The starting design was a 126-residue nanobody, seated with its three CDR loops against an HTH gntR-type domain-containing protein from Desulfobacterales. The target sequence may be just one domain of that protein.

Target: MELSLPKTLSDQISEYIVDKIVRMELEPGERILEQRIADELGVSRAPVREALRNVARTGLVEMVPRCGAHVRRITQKSIEGLCDVFILLFGHVVRR

Starting nanobody: QVQLVESGGGPVEAGGSLRLSCAASGRTTRPVWMAWFRQAPGKEREFLSVLHQNLDYTSIADSVKGRFTMSRDPAKITVYLQMNGLKPEDTAVYYCAATGKLDPDEISEPSAWDDWGQGTQVTVSS

A model of the two together, with the target as the first chain:
Amino acid sequence: MELSLPKTLSDQISEYIVDKIVRMELEPGERILEQRIADELGVSRAPVREALRNVARTGLVEMVPRCGAHVRRITQKSIEGLCDVFILLFGHVVRR
Amino acid sequence: QVQLVESGGGPVEAGGSLRLSCAASGRTTRPVWMAWFRQAPGKEREFLSVLHQNLDYTSIADSVKGRFTMSRDPAKITVYLQMNGLKPEDTAVYYCAATGKLDPDEISEPSAWDDWGQGTQVTVSS
């Protein structure tokens, strides 16, 4: 429907997904299955996909081509910092 | 299959209020989407309001916005339609509908809804 709805279904699905991540019902590194979310909520995949893109913009989810959406692990800066320490200790050329 | 039973209809004077209830029961899991429609004599069914049982998502038709409010009982599979400022043109049979899956662009289409109650008559007198 082209009805003018005040809030989108995808916004509400985004909040649902964020809540599951915060509650660790979706764990870091876990793949988020679009169809499973759609079935749980009784919606089509399109608004779920839109919701996942929105959540990905916040940094909580990573959209991986052909592999789907995953809950993002601990920050990349933490990984980069660990790599810098390894370079200092071992003297090898390893970047990031 | 979900069985839906509406109640709370009846005669009311213009400017008055009514609260309709729709109780859902059945052997299946509770319905995900629930809605109110109405049908005036000689007219097609008109979408009024929709609610998602698991998301904080509701919508209400512009024609009744500000006068009608849809809500639910969090402890039961029961939805309500609070109707205020009733007018003679609100006279209709009011139906509760339910479905397990719905696309946003189908909300106002009666054919998108799997289960319907028998309806409750609301008659608004001048």

Residues are numbered sequentially along each chain, not by an antibody scheme. All structures were computed, and every effect came from comparing predicted interfaces, not from measurement.

In CDR1, the binder's Trp33 lay against target Leu9 and hydrogen-bonded to the backbone of target Gly42. In CDR2, His52 touched target Leu41 and hydrogen-bonded to its backbone, while Leu55 nestled among the target's helical residues Gln12, Tyr16 and Leu41. The backbone of Asp56 bonded to target Gln12, and Tyr57 covered target Thr8, Leu9 and Gln12. In CDR3, Lys101 leaned on the target's loop residue Gly42, Leu102 made a backbone-to-backbone hydrogen bond with it, and Pro104 met target Leu9.

Each step edited the binder and was compared with the best design so far, the incumbent.

The first step, D56E+D105E, gave a variant predicted to bind about the same. Glu56 kept the bond to target Gln12, as one might expect of a bond made by the main chain, and position 105 in CDR3 had no lasting target contact in either form. Tyr57 lost touch with target Gln12 at no evident cost. The starting design remained the incumbent.

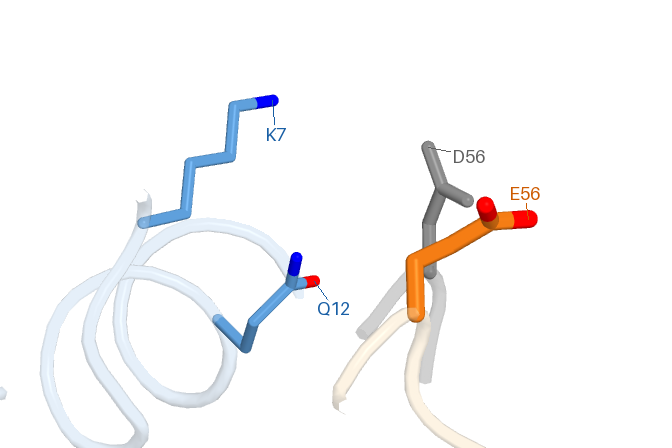
D56E near target Lys7 and Gln12, with the old side chain gray, the new one orange and the target's residues blue. In every panel, a dashed line is a polar contact in that particular model; the description keeps to bonds found in a majority of the models.

Y57G+G100E seemed to diminish predicted affinity. The model could no longer place the binder with confidence. The pair removed the ring covering target Thr8, Leu9 and Gln12 and put a charge where Gly100 of CDR3 had grazed target Gly42. Either could have been responsible, and neither was kept.

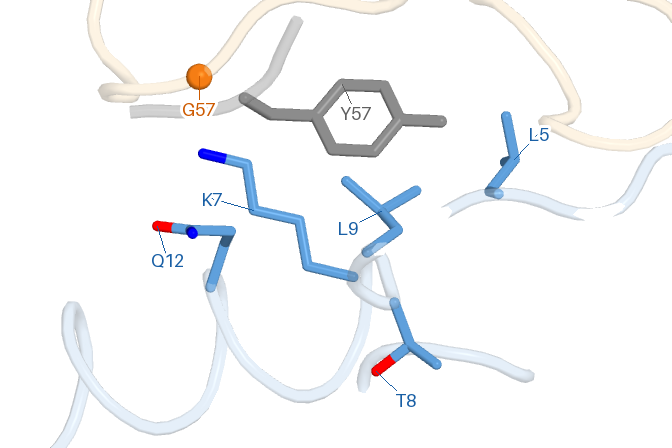
Y57G near target Thr8, Leu9 and Gln12, with the variant laid onto the earlier design's pose.

With L55V installed, the nanobody was predicted to be an inferior binder. Valine still reached target Gln12, Tyr16 and Leu41, so the contacts alone did not explain the loss. Being shorter and branched nearer the backbone, it may have filled the space less snugly. Leucine stayed.

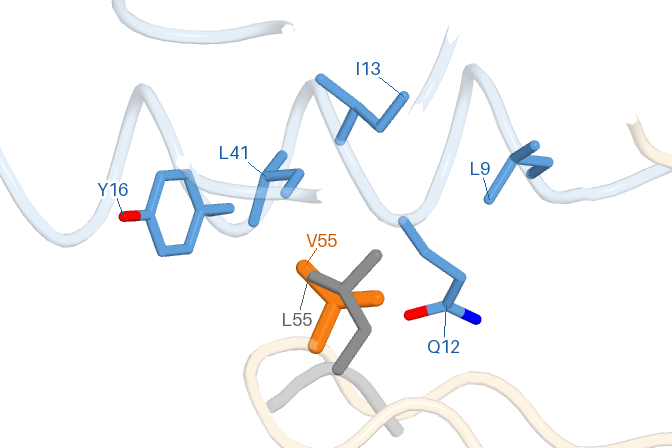
L55V among target Gln12, Ile13, Tyr16 and Leu41.

The L55F variant was predicted to bind the target worse. No reliable pose emerged to replace leucine's fit among target Gln12, Tyr16 and Leu41. Since a smaller and a larger hydrophobic residue had both lost ground, this spot probably selected for shape as well as greasiness.

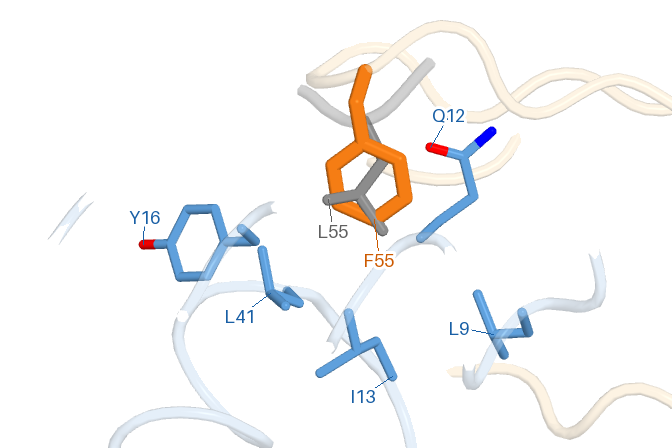
L55F among target Gln12, Ile13, Tyr16 and Leu41.

Y57K appeared to cut predicted affinity sharply. The binder's position became uncertain, and this time the tyrosine was the only residue changed. A flexible, charged lysine was probably a poor substitute for a broad ring over target Thr8, Leu9 and Gln12.

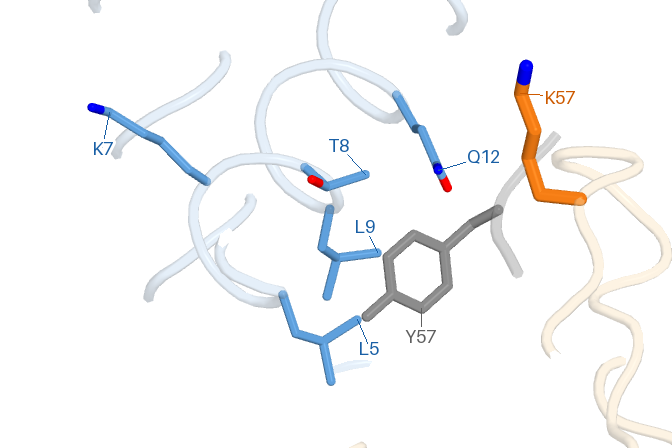
Y57K beside target Thr8, Leu9 and Gln12.

With L55E in place, the model expected a far inferior binder. It found no convincing arrangement for the complex. A carboxylate between target Tyr16 and Leu41 would have to shed water with little in return, a plausible reason for faring worse than valine or phenylalanine.

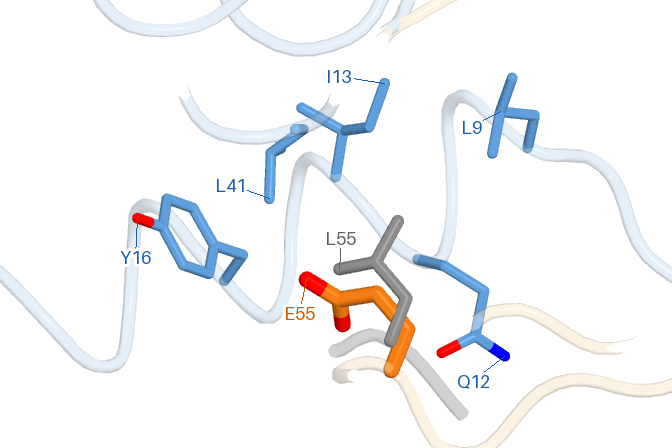
L55E near target Gln12, Tyr16 and Leu41, with the variant laid onto the earlier design's pose.

For L55F+L102G, the prediction was much weaker binding. The pose was again unresolved. The loss exceeded that of L55F alone, suggesting that L102G added harm. Glycine can still make backbone bonds, but its flexibility may have loosened the stretch of CDR3 that met target Gly42.

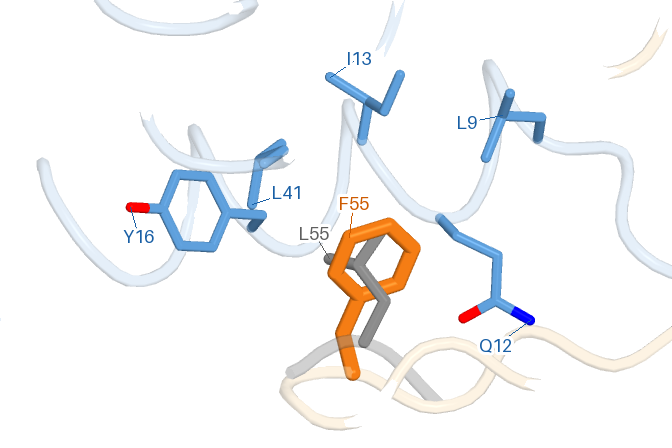
L55F beside target Gln12, Tyr16 and Leu41.

D103N+D105I seemed to reduce modelled affinity greatly. No dependable pose remained, although Asp103 had only brushed target Ser44 and Asp105 had made no regular contact. The contacts did not explain this, though the aspartates may have helped shape CDR3. The starting design still stood.

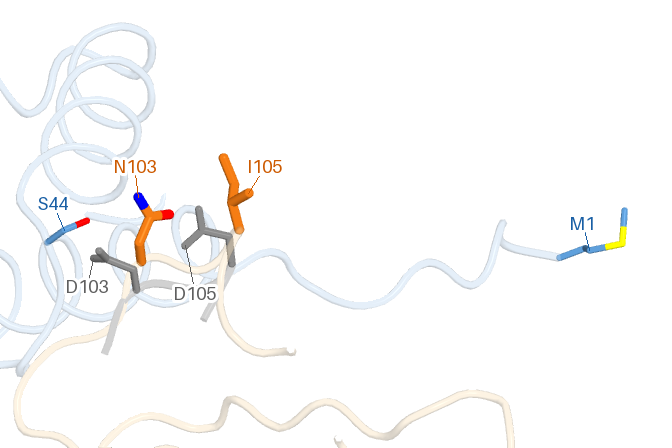
D103N+D105I, shown with target Met1 and Ser44.

With P104E installed, the nanobody was predicted to be a superior binder. Glutamate lay against target Leu9 just as proline had, so no new contact accounted for the gain. Releasing proline's backbone constraint may have let CDR3 settle, while glutamate's methylene groups preserved the nonpolar contact. This variant became the incumbent.

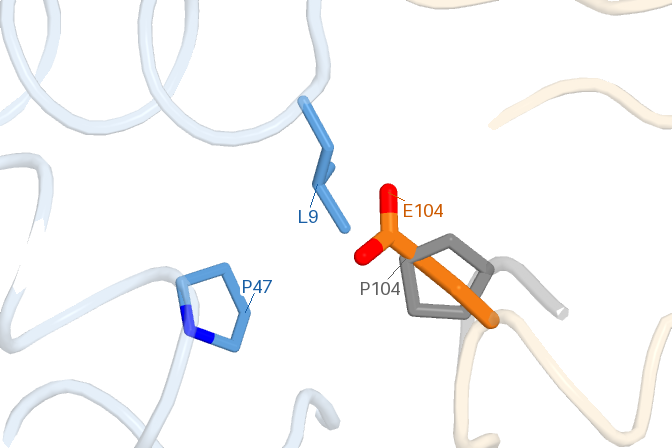
P104E near target Leu9 and Pro47.

The H52Y+L102Y variant was predicted to bind far worse. The model could not settle on a placement. Both original residues had hydrogen-bonded to the target's backbone, His52 at Leu41 and Leu102 at Gly42. Bulky rings may have disturbed that close approach, but their separate effects were unknown. Both edits were dropped.

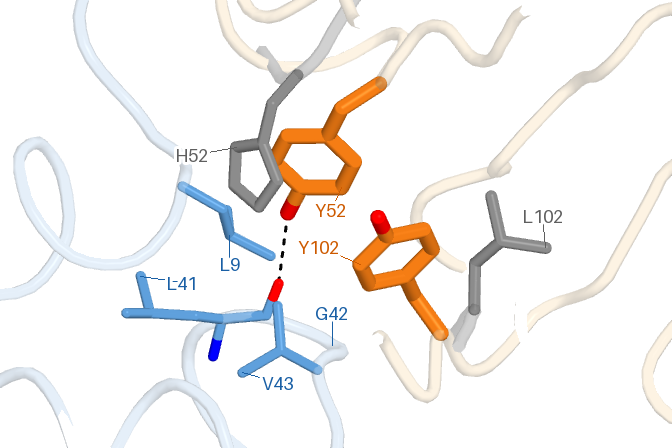
H52Y+L102Y around target Leu41, Gly42 and Val43.

W33H+D56Y appeared to weaken predicted affinity severely. It too lacked a trustworthy pose. In the incumbent, Trp33 touched target Leu9 and Val43 while bonding to the Gly42 backbone, a span that the smaller histidine would struggle to match. Tyrosine at 56 might also have disrupted the backbone bond to target Gln12, so the cause remained open.

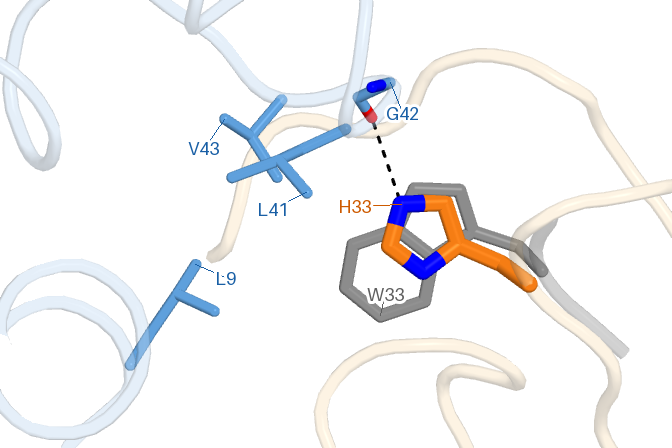
W33H beside target Leu9, Gly42 and Val43.

With Y57G+G100W installed, the model expected an inferior binder. The pose shifted. Gly57 gave up tyrosine's contacts with target Thr8 and Leu9 and merely skimmed Gln12, while Trp100 only grazed target Leu41 and Gly42. Binder Phe47, Ser59 and Leu55 picked up target Leu3, Leu5 and Ile13 respectively, but Asp56 lost its bond to target Gln12. The new contacts apparently did not repay the losses, and the incumbent held.

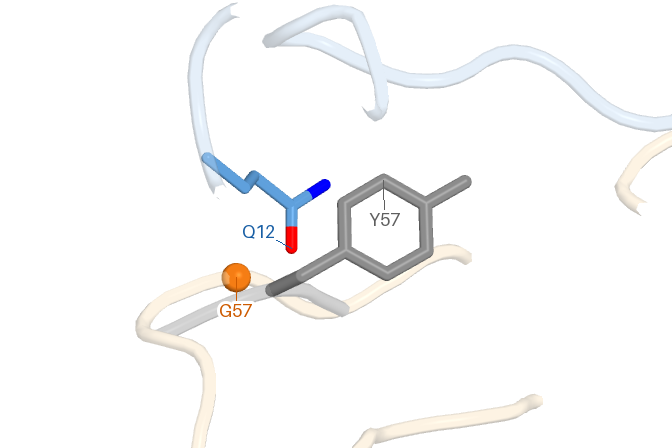
Y57G near target Gln12, with the old binder laid onto the new pose.

The V32T+K101Y variant was predicted to bind the target better. Thr32 in CDR1 brushed target Leu41, as valine had. Where Lys101 had met only target Gly42, tyrosine extended across Gly42, Val43 and Ser44. A flat ring suits such a stretch of loop, making it the likelier contributor, though neither edit was tested alone. Both joined P104E in the new incumbent.

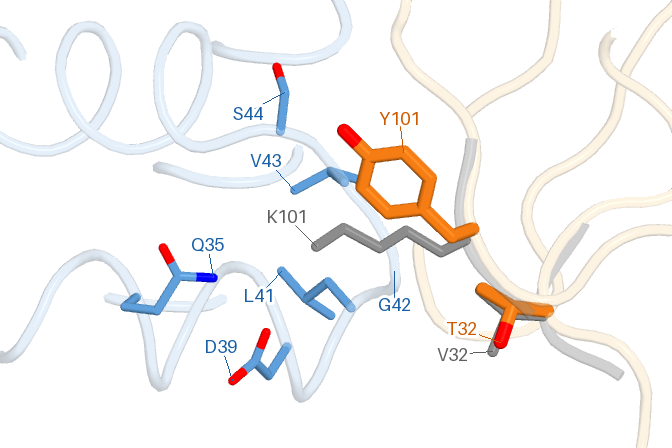
V32T+K101Y near target Leu41, Gly42, Val43 and Ser44.

N54I+D56G seemed to enhance predicted affinity. Asn54 in CDR2 had made no consistent contact, whereas isoleucine settled against target Tyr16 and Leu41. Gly56 lost the backbone bond and only skimmed target Gln12. Added hydrophobic burial may have outweighed that bond, or glycine may have eased the loop's turn. The two edits were carried forward together.

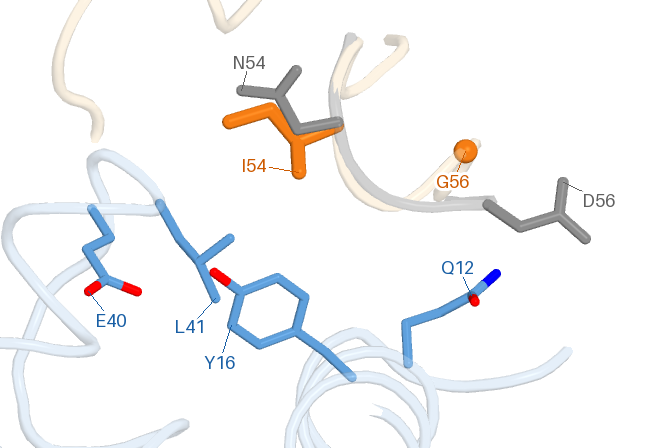
N54I+D56G near target Gln12, Tyr16 and Leu41.

With G100S installed, the nanobody was predicted to be an equivalent binder. Serine, like glycine, made only glancing contact with target Gly42. There seemed to be room for a small side chain but little for it to do, and Gly100 was retained.

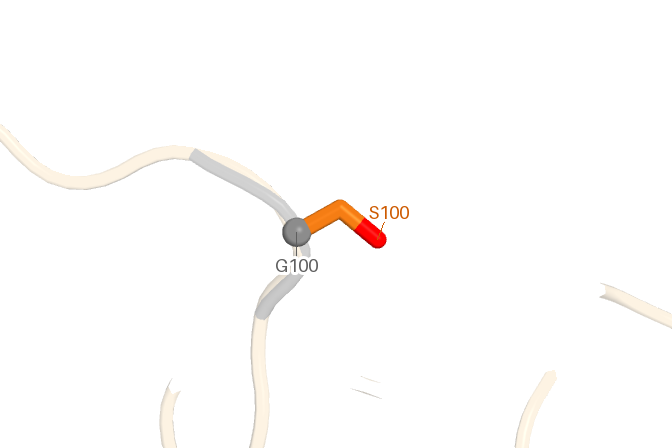
G100S, with no target residue close enough to be drawn.

For L102F, the prediction was weaker binding. The backbone-to-backbone bond with target Gly42 disappeared, leaving light touches on Gly42, Val43 and Ser44. Binder Tyr57 gained a backbone bond to target Gln12, evidently without making up the difference. The ring may have displaced the main chain, a reminder that a backbone bond can depend on its side chain. Leu102 stayed.

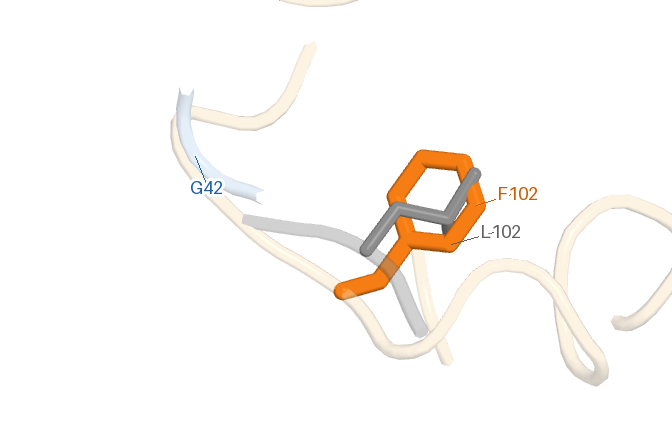
L102F beside target Gly42.

L55I+Y57V appeared to lower predicted affinity. In the incumbent, Leu55 also reached target Ile13, and isoleucine lost that contact while keeping Gln12, Tyr16 and Leu41. Val57 held target Gln12 but let go of Thr8 and Leu9. Both edits thinned the coverage, so neither could be singled out, and neither was adopted.

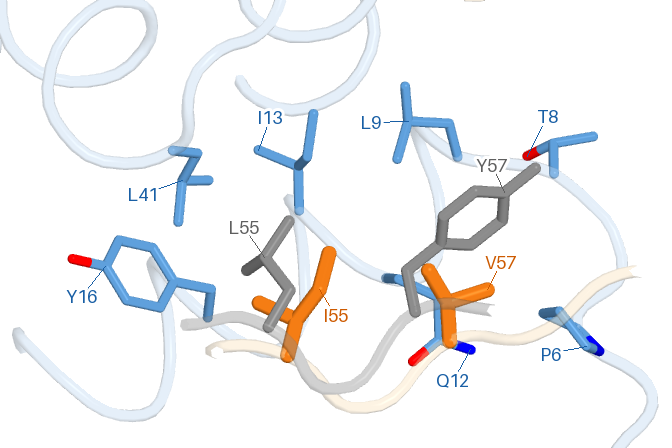
L55I+Y57V facing target Thr8, Leu9, Gln12, Ile13, Tyr16 and Leu41.

With L55P+Y57W in place, the model expected a far inferior binder. Trp57 kept tyrosine's contacts and added a hydrogen bond to the backbone of target Lys7. Pro55, however, lost target Ile13 and Leu41, retaining Gln12 and Tyr16. The contacts cast more suspicion on proline, and the pair was discarded.

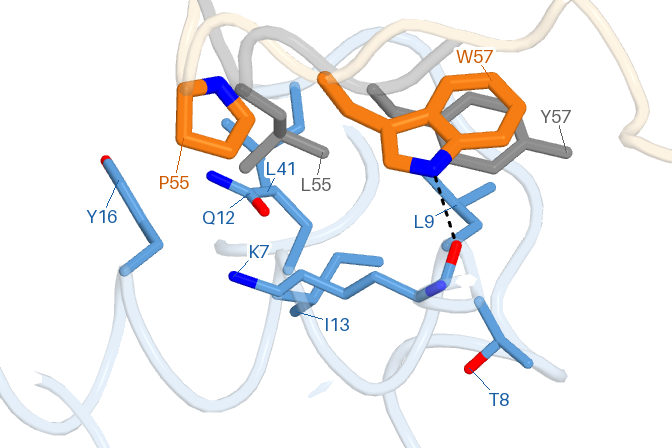
L55P+Y57W near target Lys7, Leu9, Gln12, Tyr16 and Leu41.

The L55P variant was predicted to bind far worse. Proline touched only target Gln12, and neighboring Ile54 lost target Leu41, suggesting that the short, rigid residue both vacated the space and bent CDR2. Proline alone thus sufficed for a loss like the previous one, leaving the merit of Trp57 unsettled.

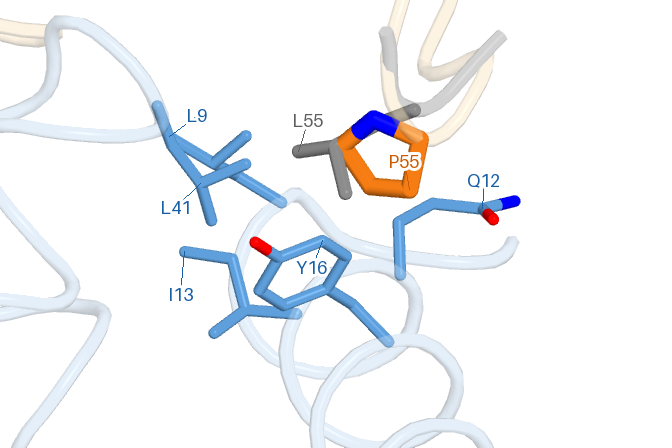
L55P among target Gln12, Ile13, Tyr16 and Leu41.

The best design overall carried V32T+N54I+D56G+K101Y+P104E. It was predicted to bind far better than the start, with a confidently modelled interface in which Glu104 also reached target Pro47.

Final nanobody: QVQLVESGGGPVEAGGSLRLSCAASGRTTRPTWMAWFRQAPGKEREFLSVLHQILGYTSIADSVKGRFTMSRDPAKITVYLQMNGLKPEDTAVYYCAATGYLDEDEISEPSAWDDWGQGTQVTVSS

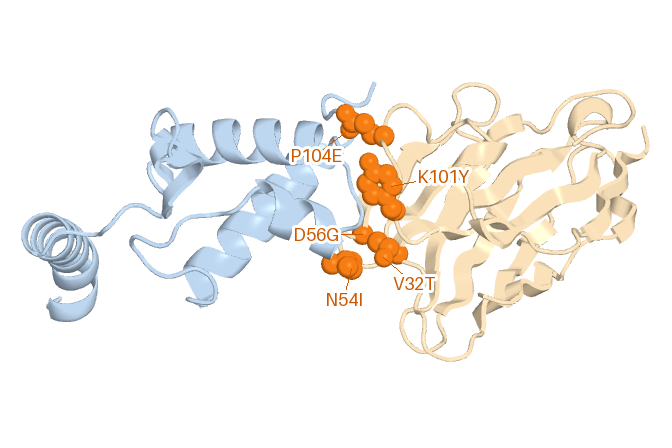
The whole final complex, with the target pale blue, the binder pale orange and the side chains that differ from the start as orange spheres.

For this target, the predictions favored well-fitted hydrophobic cover of the helical patch formed by Gln12, Ile13, Tyr16 and Leu41. That meant leucine at binder position 55, joined by isoleucine at 54, which arrived together with Gly56. Around target Leu9, they favored the aromatic rings of Trp33 and Tyr57, and glutamate over proline at 104. Along the target's Leu41 to Ser44 stretch, the best design kept hydrogen bonds to the backbone from Trp33, His52 and Leu102, and laid Tyr101, introduced with Thr32, across the loop.

The predictions disfavored shrinking, enlarging, charging or stiffening binder Leu55, trading Tyr57 for lysine, and putting a ring at 102. Designs with a small residue at 57, a change at 33 or 52, or both Asp103 and Asp105 neutralized also fared badly, though only paired edits tested these. Serine at 100 and acid-for-acid swaps at 56 and 105 were tolerated without predicted benefit.